The target is an AP2/ERF domain-containing protein from Catenulispora, possibly just one domain of it.

Target sequence: MNVSSHPTIPGLCNGWGDGFFSTIRAMNLPEGRRWRTNAWRTRENTHDYLGDFTSRADAVAAVAEWAGGDL

Starting minibinder: NEEEIEAAIDRLIRFYKKNNKSVEKMEKLRNELSEALKKGSSKLKEVVQEVIHAAGEILDDIIDDADPDESEEARQAAAAAILALAALLEEAEQ

Predicted structure:
């Protein structure tokens, strides 16, 4: 999975691989800082909201599990 | 390509105008993207990622809305725009 970070927007990064694209966006929610994670299956043109995670590493792991899940 | 990206962004802008929501940031970024594409700017990656971020903020409004049936058109427009930009971003990352 390839990941790139935006140089000026803190916490924004994008992941992509075979048949998917994802965004991970750091957010300051009332309950604390979260990484809101969205993913797309590019062949199906479908979108999944994966959740708000308490760490960037958890968000990346969620995308990897979702992408490698049983299709 | 550029035409597909602009069409997808226009769909999203049209949805927000119809729902009386501000589109000022998205319209500014659309213009910046068009300039970067015309000039072949080295800042194209940054602008593409800024548009992806702005489209994600629109998805935040949809995610926070508890009525997904009314939000489906906006979600599809945002997804289409993000997917078109993802292809451009992937080319720029080479």
């Amino acid at each position: 999975m390839n990941v790139s970070s935006h140089p000026t927007i803190p916490g924004l990064c994008n992941g992509w691989g075979d048949g998917f694209f994802s965004t991970i966006r750091a957010m300051n929610l009332p309950e604390g800082r979260r990484w809101r994670t969205n993913a797309w299956r590019t062949r199906e043109n479908t979108h999944d909201y994966l959740g708000d995670f308490t760490s960037r590493a958890d968000a990346v792991a969620a995308v990897a599990e979702w992408a490698g899940g049983d299709l | 390509n550029e035409e597909e990206i602009e069409a997808a962004i226009d769909r999203l802008i049209r949805f927000y105008k119809k729902n009386n929501k501000s589109v000022e940031k998205m319209e500014k970024l659309r213009n910046e993207l068009s300039e970067a594409l015309k000039k072949g700017s080295s800042k194209l990656k940054e602008v593409v990622q800024e548009v992806i971020h702005a489209a994600g903020e629109i998805l935040d409004d949809i995610i926070d809305d508890a009525d997904p049936d009314e939000s489906e058109e906006a979600r599809q427009a945002a997804a289409a725009a993000i997917l078109a930009l993802a292809a451009l971003l992937e080319e720029a990352e080479q």

All structures and binding effects described here were predicted by computation, and none was measured.

The first step made the binder mutations Glu57Ile/Leu83Asn, in helices 3 and 4. The starting design, our first baseline, had no reliable pose, so neither residue had known partners. The variant was predicted to bind less tightly and was dropped. It too lacked a reliable pose, leaving the loss unexplained.

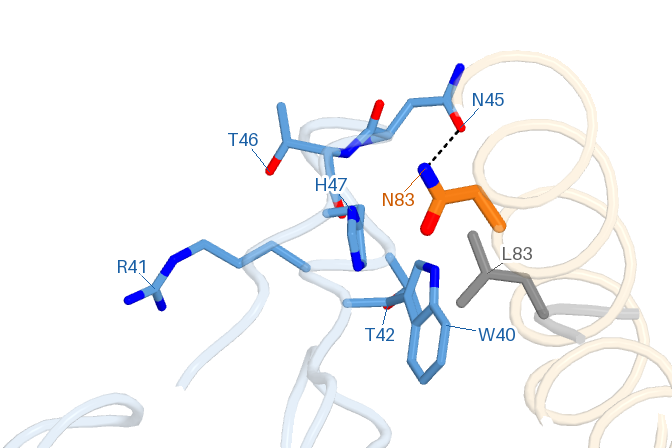
Leu83Asn near the target's Trp40, Thr42 and Asn45, with the old side chain gray, the new one orange and target residues blue. Here and below, any dashes link polar atoms that lie close in one sampled model; the discussion ignores those that don't recur across predictions.

Step 2 tried Ala79Thr/Glu91Lys, both in helix 4 and still without assignable contacts. As a result, predicted affinity increased, and this became the baseline. A credible pose emerged in which Thr79 hydrogen-bonded to the target's Trp40 and packed against Trp40 and Asn45, while Lys91 made no lasting contact. Threonine offers both a hydroxyl and a methyl group, making it the likelier contributor.

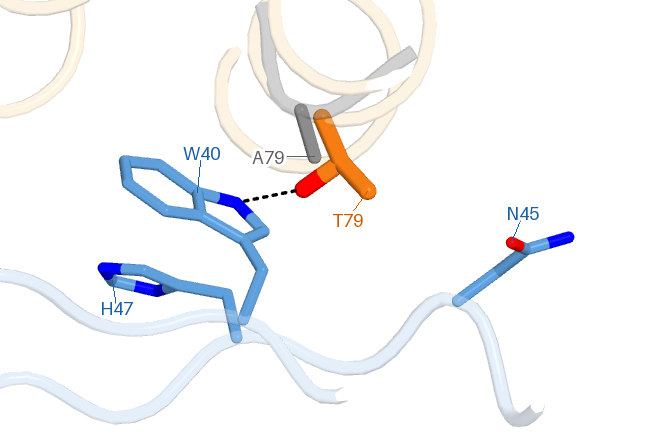
Ala79Thr beside the target's Trp40, Asn45 and His47.

Step 3 introduced Asn31Lys/Ile63Arg. Asn31, in helix 2, had no stable partner, whereas Ile63, in helix 3, rested against the target's Arg36 and Tyr49. Modelled binding got worse, and the baseline stood. Lys31 made no contact, and Arg63 kept Tyr49 but brought its positive charge close to Arg36. Repulsion in this pose may explain why the binder's Leu59 also lost the target's Asn38, and its Leu89 lost Phe21.

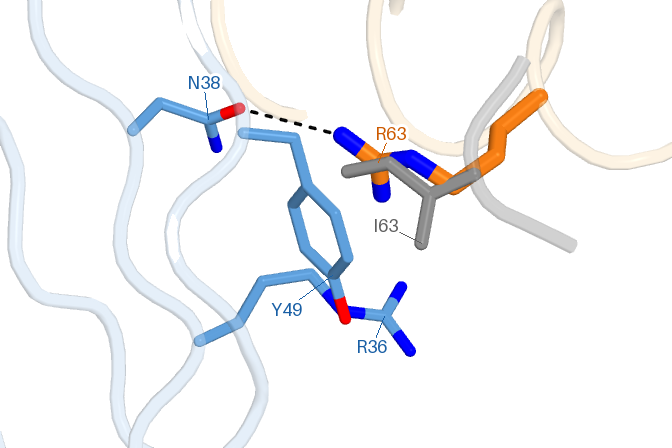
Ile63Arg with the target's Arg36, Asn38 and Tyr49.

Step 4 paired Ala54Leu/Arg75Lys. Ala54, in helix 3, had no regular contact; Arg75, in helix 4, hydrogen-bonded to and packed against the target's His47. This variant was predicted to bind less tightly and was set aside. Its pose was uncertain, so the added bulk at 54 and the change at 75 could not be told apart as causes.

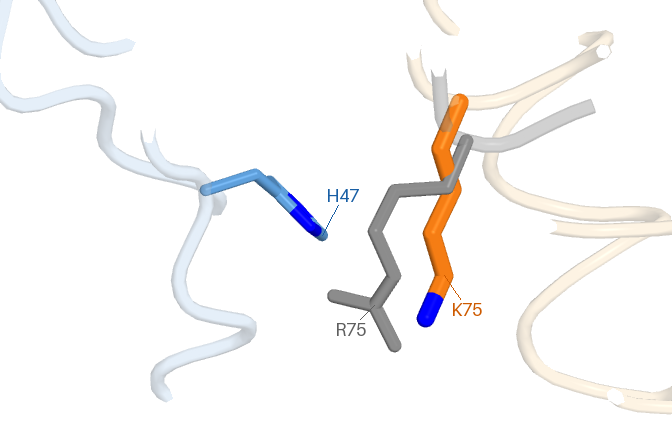
Arg75Lys next to the target's His47.

Step 5 made Gln49Thr/Leu59Ser in helix 3. Gln49 lay against the target's His6 and hydrogen-bonded to Asn14, while Leu59 nestled against Asn38, Trp40 and His47. With these mutations, computed affinity decreased, and neither was kept. No dependable pose remained. Threonine may have been too short to reach Asn14, and serine offered little surface to the aromatic rings.

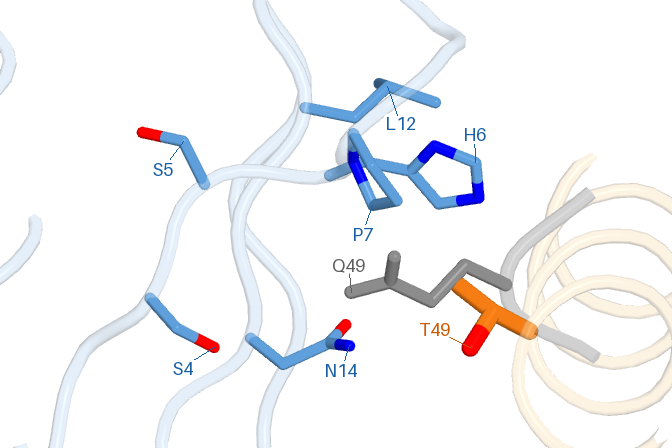
Gln49Thr near the target's Ser4, His6 and Asn14.

Step 6 tested Leu59His/Leu89Met, replacing the leucine beside the target's Trp40 and a helix 4 leucine that touched Phe21. Here predicted binding got far worse, and the baseline was unchanged. The complex could not be placed with confidence. A rigid, polar imidazole plausibly fitted poorly where leucine had sat, though Met89 may have shared the cost.

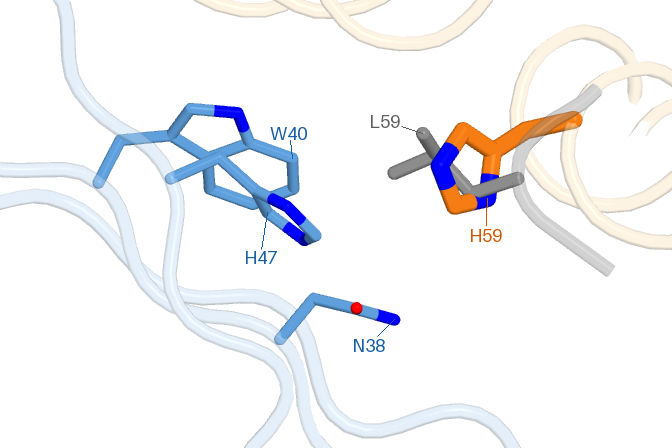
Leu59His with the target's Asn38, Trp40 and His47.

Step 7, Leu59Gln/Ile63Ser, changed neighboring turns of helix 3, which covered the target's Asn38, Trp40 and His47, and its Arg36 and Tyr49, respectively. The variant was expected to bind less tightly and was discarded. Again there was no trustworthy pose. Making both side chains polar probably removed a continuous hydrophobic patch facing the target's strands.

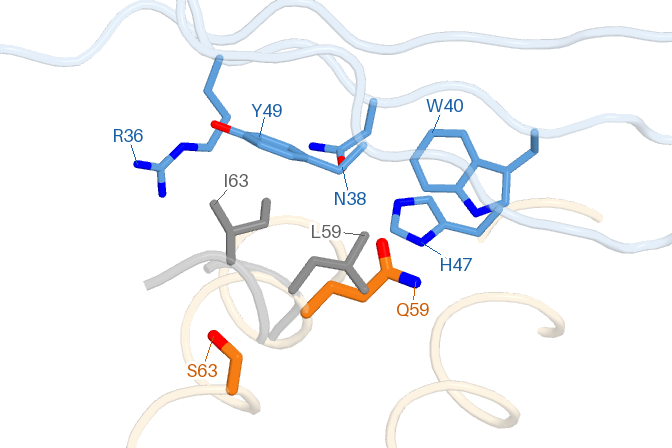
Leu59Gln/Ile63Ser facing the target's Arg36, Asn38, Trp40, His47 and Tyr49.

Step 8 combined Glu50Tyr/Leu59Thr in helix 3. Glu50 leaned on the target's loop residue Ile9, and Leu59 on the group around Trp40. Modelled affinity fell sharply as a result, so the baseline stayed. Without a reliable pose, the reason was conjectural: short, polar threonine may have filled leucine's place badly, or tyrosine may have crowded the loop.

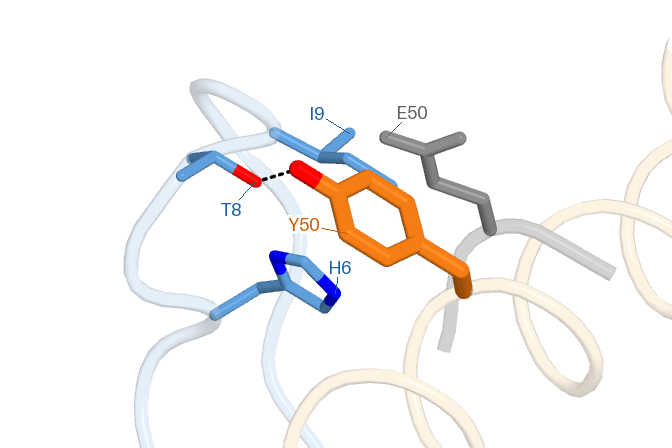
Glu50Tyr beside the target's His6, Thr8 and Ile9.

Step 9 brought in Glu3Lys/Gly56Asp/Glu90Lys. Glu3 in helix 1 and Glu90 in helix 4 had no steady partners, and Gly56 in helix 3 only grazed the target's Arg25. This time predicted binding got better, and all three mutations entered the baseline. Asp56 formed a salt bridge and a backbone hydrogen bond with Arg25, hydrogen-bonded to Thr23 and Asn38, and packed against Thr23. Neither lysine engaged the target, and the binder's Glu46 lost hydrogen bonds to His6 and Thr8. The gain probably came from placing a carboxylate among hydrogen-bond donors and beside a positive charge.

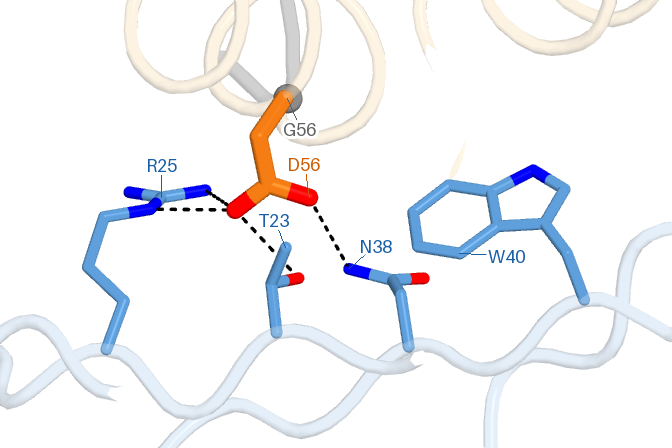
Gly56Asp among the target's Thr23, Arg25, Asn38 and Trp40.

Step 10 made Glu46Arg/Ile82Asn. Glu46, in helix 3, now just brushed the target's His6 and Thr8, while Ile82, in helix 4, packed against Phe21 and Trp40. The variant was predicted to bind less tightly and was not retained. Both new residues kept the same neighbors, and contacts even appeared elsewhere, with the target's Ser4 and Asn14. Contacts alone thus did not explain the loss, although burying a polar amide against aromatic rings could be costly.

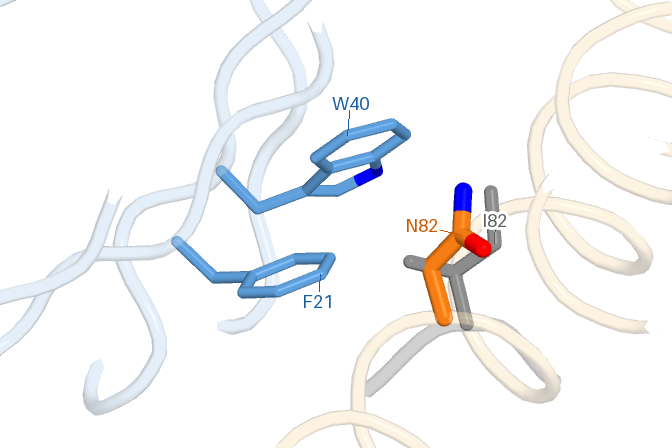
Ile82Asn with the target's Phe21 and Trp40.

Step 11, Leu59Asn/Ile63Ala, returned to the helix 3 pair lying across the target's Trp40, Tyr49 and their neighbors. Computed affinity decreased greatly, and the pair was rejected. Asn59 scarcely reached Trp40, and Ala63 had no lasting contact. The binder also lost Asp56's backbone hydrogen bond to Arg25, Asp64's salt bridge to Arg36 and Arg75's packing on His47. This suggested that the hydrophobic pair had helped hold the surrounding polar contacts in place.

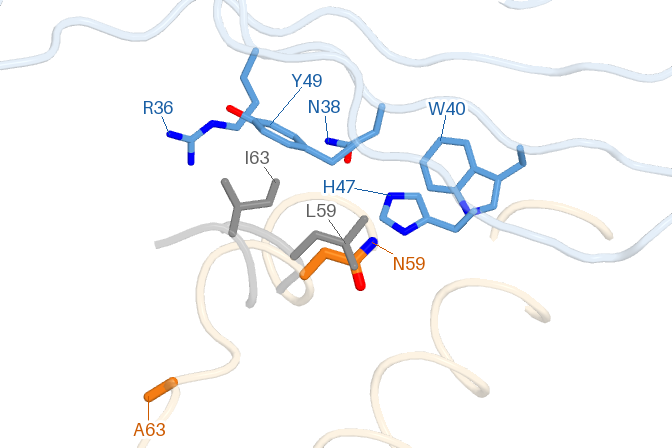
Leu59Asn/Ile63Ala opposite the target's Arg36, Asn38, Trp40, His47 and Tyr49.

Step 12 tried Glu46Tyr/Ile52Trp/Ile82Leu. Glu46 skimmed the target's His6 and Thr8, Ile52 in helix 3 touched Phe21, and Ile82 touched Phe21 and Trp40. For this trio, modelled binding got much worse, and the baseline remained. No convincing pose was found. Tryptophan may have overfilled the space near Phe21, but any of the mutations could have contributed.

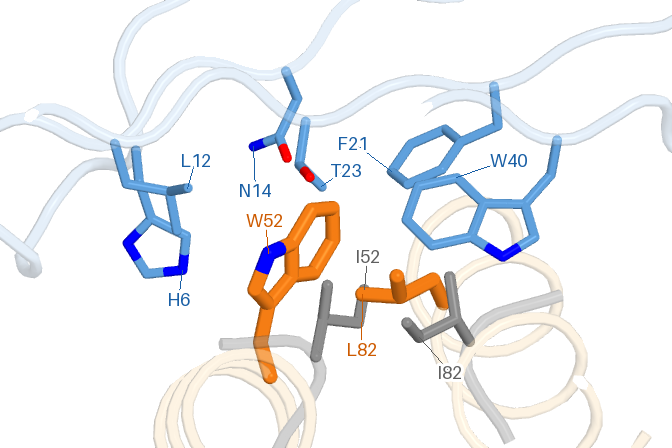
Ile52Trp/Ile82Leu near the target's Leu12, Phe21, Thr23 and Trp40.

Step 13 introduced Met26Val/His53Met. Met26, in helix 2, had no steady contact with the target, and His53, in helix 3, packed against its Ile9 and Leu12. The variant was predicted to bind far more tightly and became the baseline. Met53 kept both partners and also reached Arg25, while the binder's Glu46 gained packing on His6 and Pro7 and a backbone hydrogen bond to His6. Flexible, nonpolar methionine probably suited this aliphatic patch better than histidine, though Val26, still without contacts, might have helped through the fold.

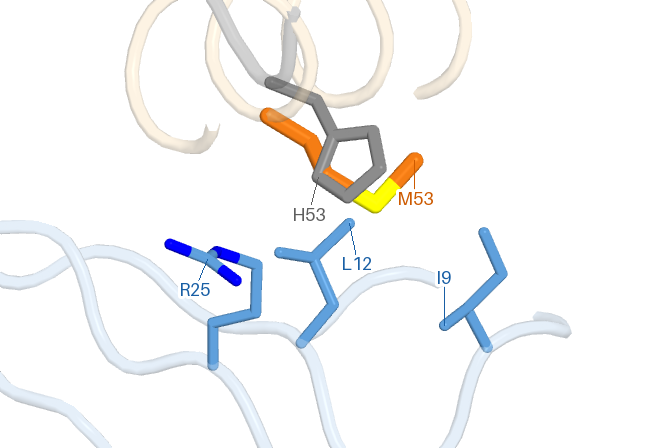
His53Met with the target's Ile9, Leu12 and Arg25.

Step 14 tested Ile63Arg/Arg75Glu, where Ile63 met the target's Arg36 and Tyr49, and Arg75 met His47. With both changed, predicted affinity roughly held, and the baseline was kept. Glu75 preserved the hydrogen bond and packing with His47, so that contact apparently did not require a positive charge. Arg63 had no stable partner, perhaps escaping the repulsion suspected in step 3. The binder's Asp64 lost its salt bridge to Arg36, and the contacts did not show why this cost so little.

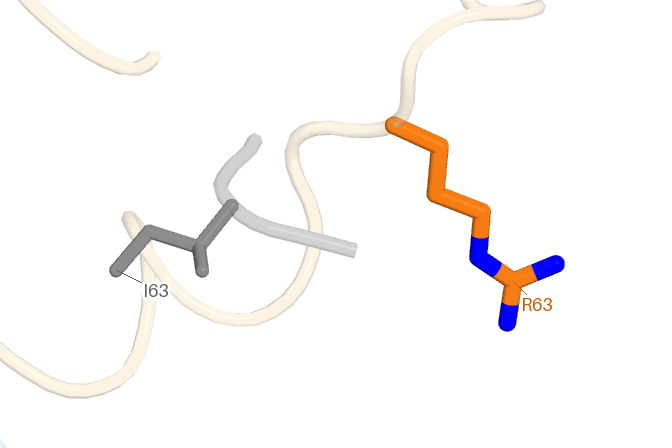
Ile63Arg, with the old binder overlaid on the new pose and no target residue near enough to draw.

Step 15 made Glu46Ile/Glu93Met. Glu46 packed against the target's His6 and Pro7, with a backbone hydrogen bond to His6; Glu93, ending helix 4, hydrogen-bonded to Ser4 and touched Trp16. In this case computed binding got worse, and both mutations were dropped. The new residues kept the packing but neither hydrogen bond, and the binder's Leu89 lost Trp16. Nonpolar contact seemed an inadequate substitute at these edges.

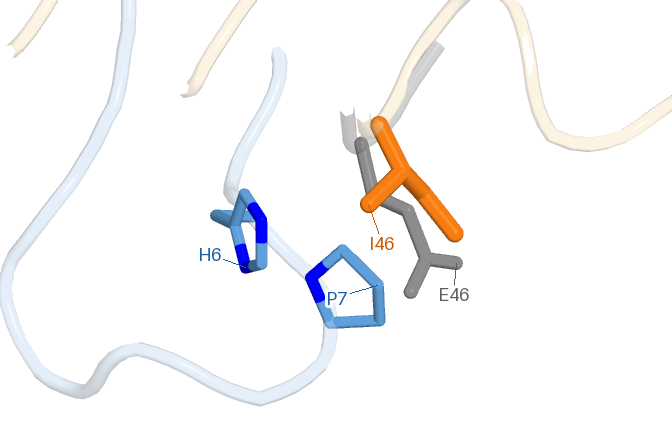
Glu46Ile beside the target's His6 and Pro7.

Step 16 combined Asp56Asn/Glu93Met, altering the binder's links to the target's Arg25, Thr23 and Asn38, and to its Ser4 and Trp16. The variant was predicted to bind far less tightly and was not adopted. Asn56 still hydrogen-bonded to Thr23 and Asn38 but merely packed against Arg25, without the salt bridge or backbone hydrogen bond. Met93 touched Ser4 and Trp16 without hydrogen bonding, and the binder's Leu89 again lost Trp16. Since step 15 also carried Met93 and suffered less, the missing charge at 56 probably mattered most.

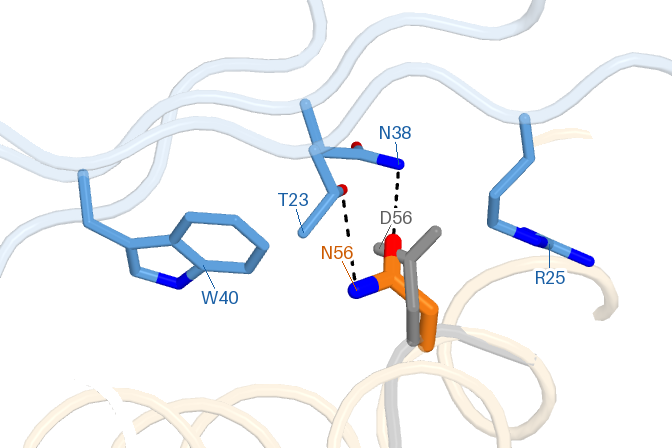
Asp56Asn with the target's Thr23, Arg25, Asn38 and Trp40.

The best design was therefore that of step 13, carrying Glu3Lys/Met26Val/His53Met/Gly56Asp/Ala79Thr/Glu90Lys/Glu91Lys. It had a confidently modelled interface and far better predicted binding than the start.

Final sequence: NEKEIEAAIDRLIRFYKKNNKSVEKVEKLRNELSEALKKGSSKLKEVVQEVIMAADEILDDIIDDADPDESEEARQAATAAILALAALLKKAEQ

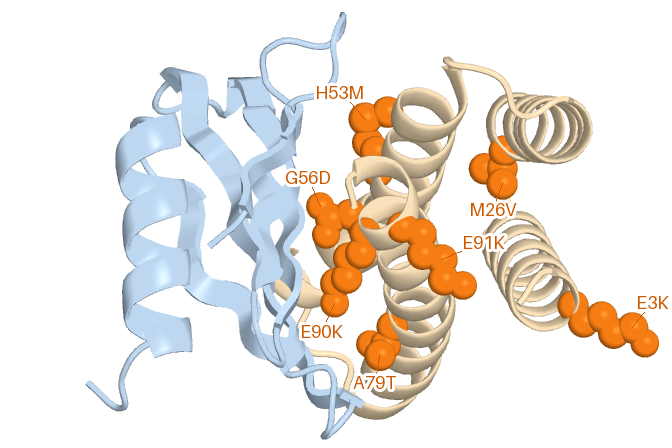
The whole final complex, with the target pale blue, the binder pale orange and side chains changed from the start as orange spheres.

Because mutations always came in groups, the lessons for single positions were inferences. The predictions favored a binder that laid helices 3 and 4 across the target's strands, with hydrophobic side chains at the center: Leu59 against Trp40, Ile52 and Ile82 against Phe21, and Met53 against Ile9 and Leu12. They favored acids facing the target's arginines, above all Asp56 at Arg25, with Asp60 bridging Arg25 and Arg36, and Asp64 meeting Arg36. Around the rim they favored hydrogen-bonding residues: Thr79 at Trp40, Gln49 at Asn14, Glu46 at His6 and Glu93 at Ser4. Binder positions 63 and 75 tolerated a joint change.

The predictions argued most consistently against polar replacements for the binder's Leu59. They also disfavored designs that neutralized Asp56, put tryptophan at 52 or asparagine at 82, made the rim glutamates nonpolar, or held a positive charge close to the target's Arg36.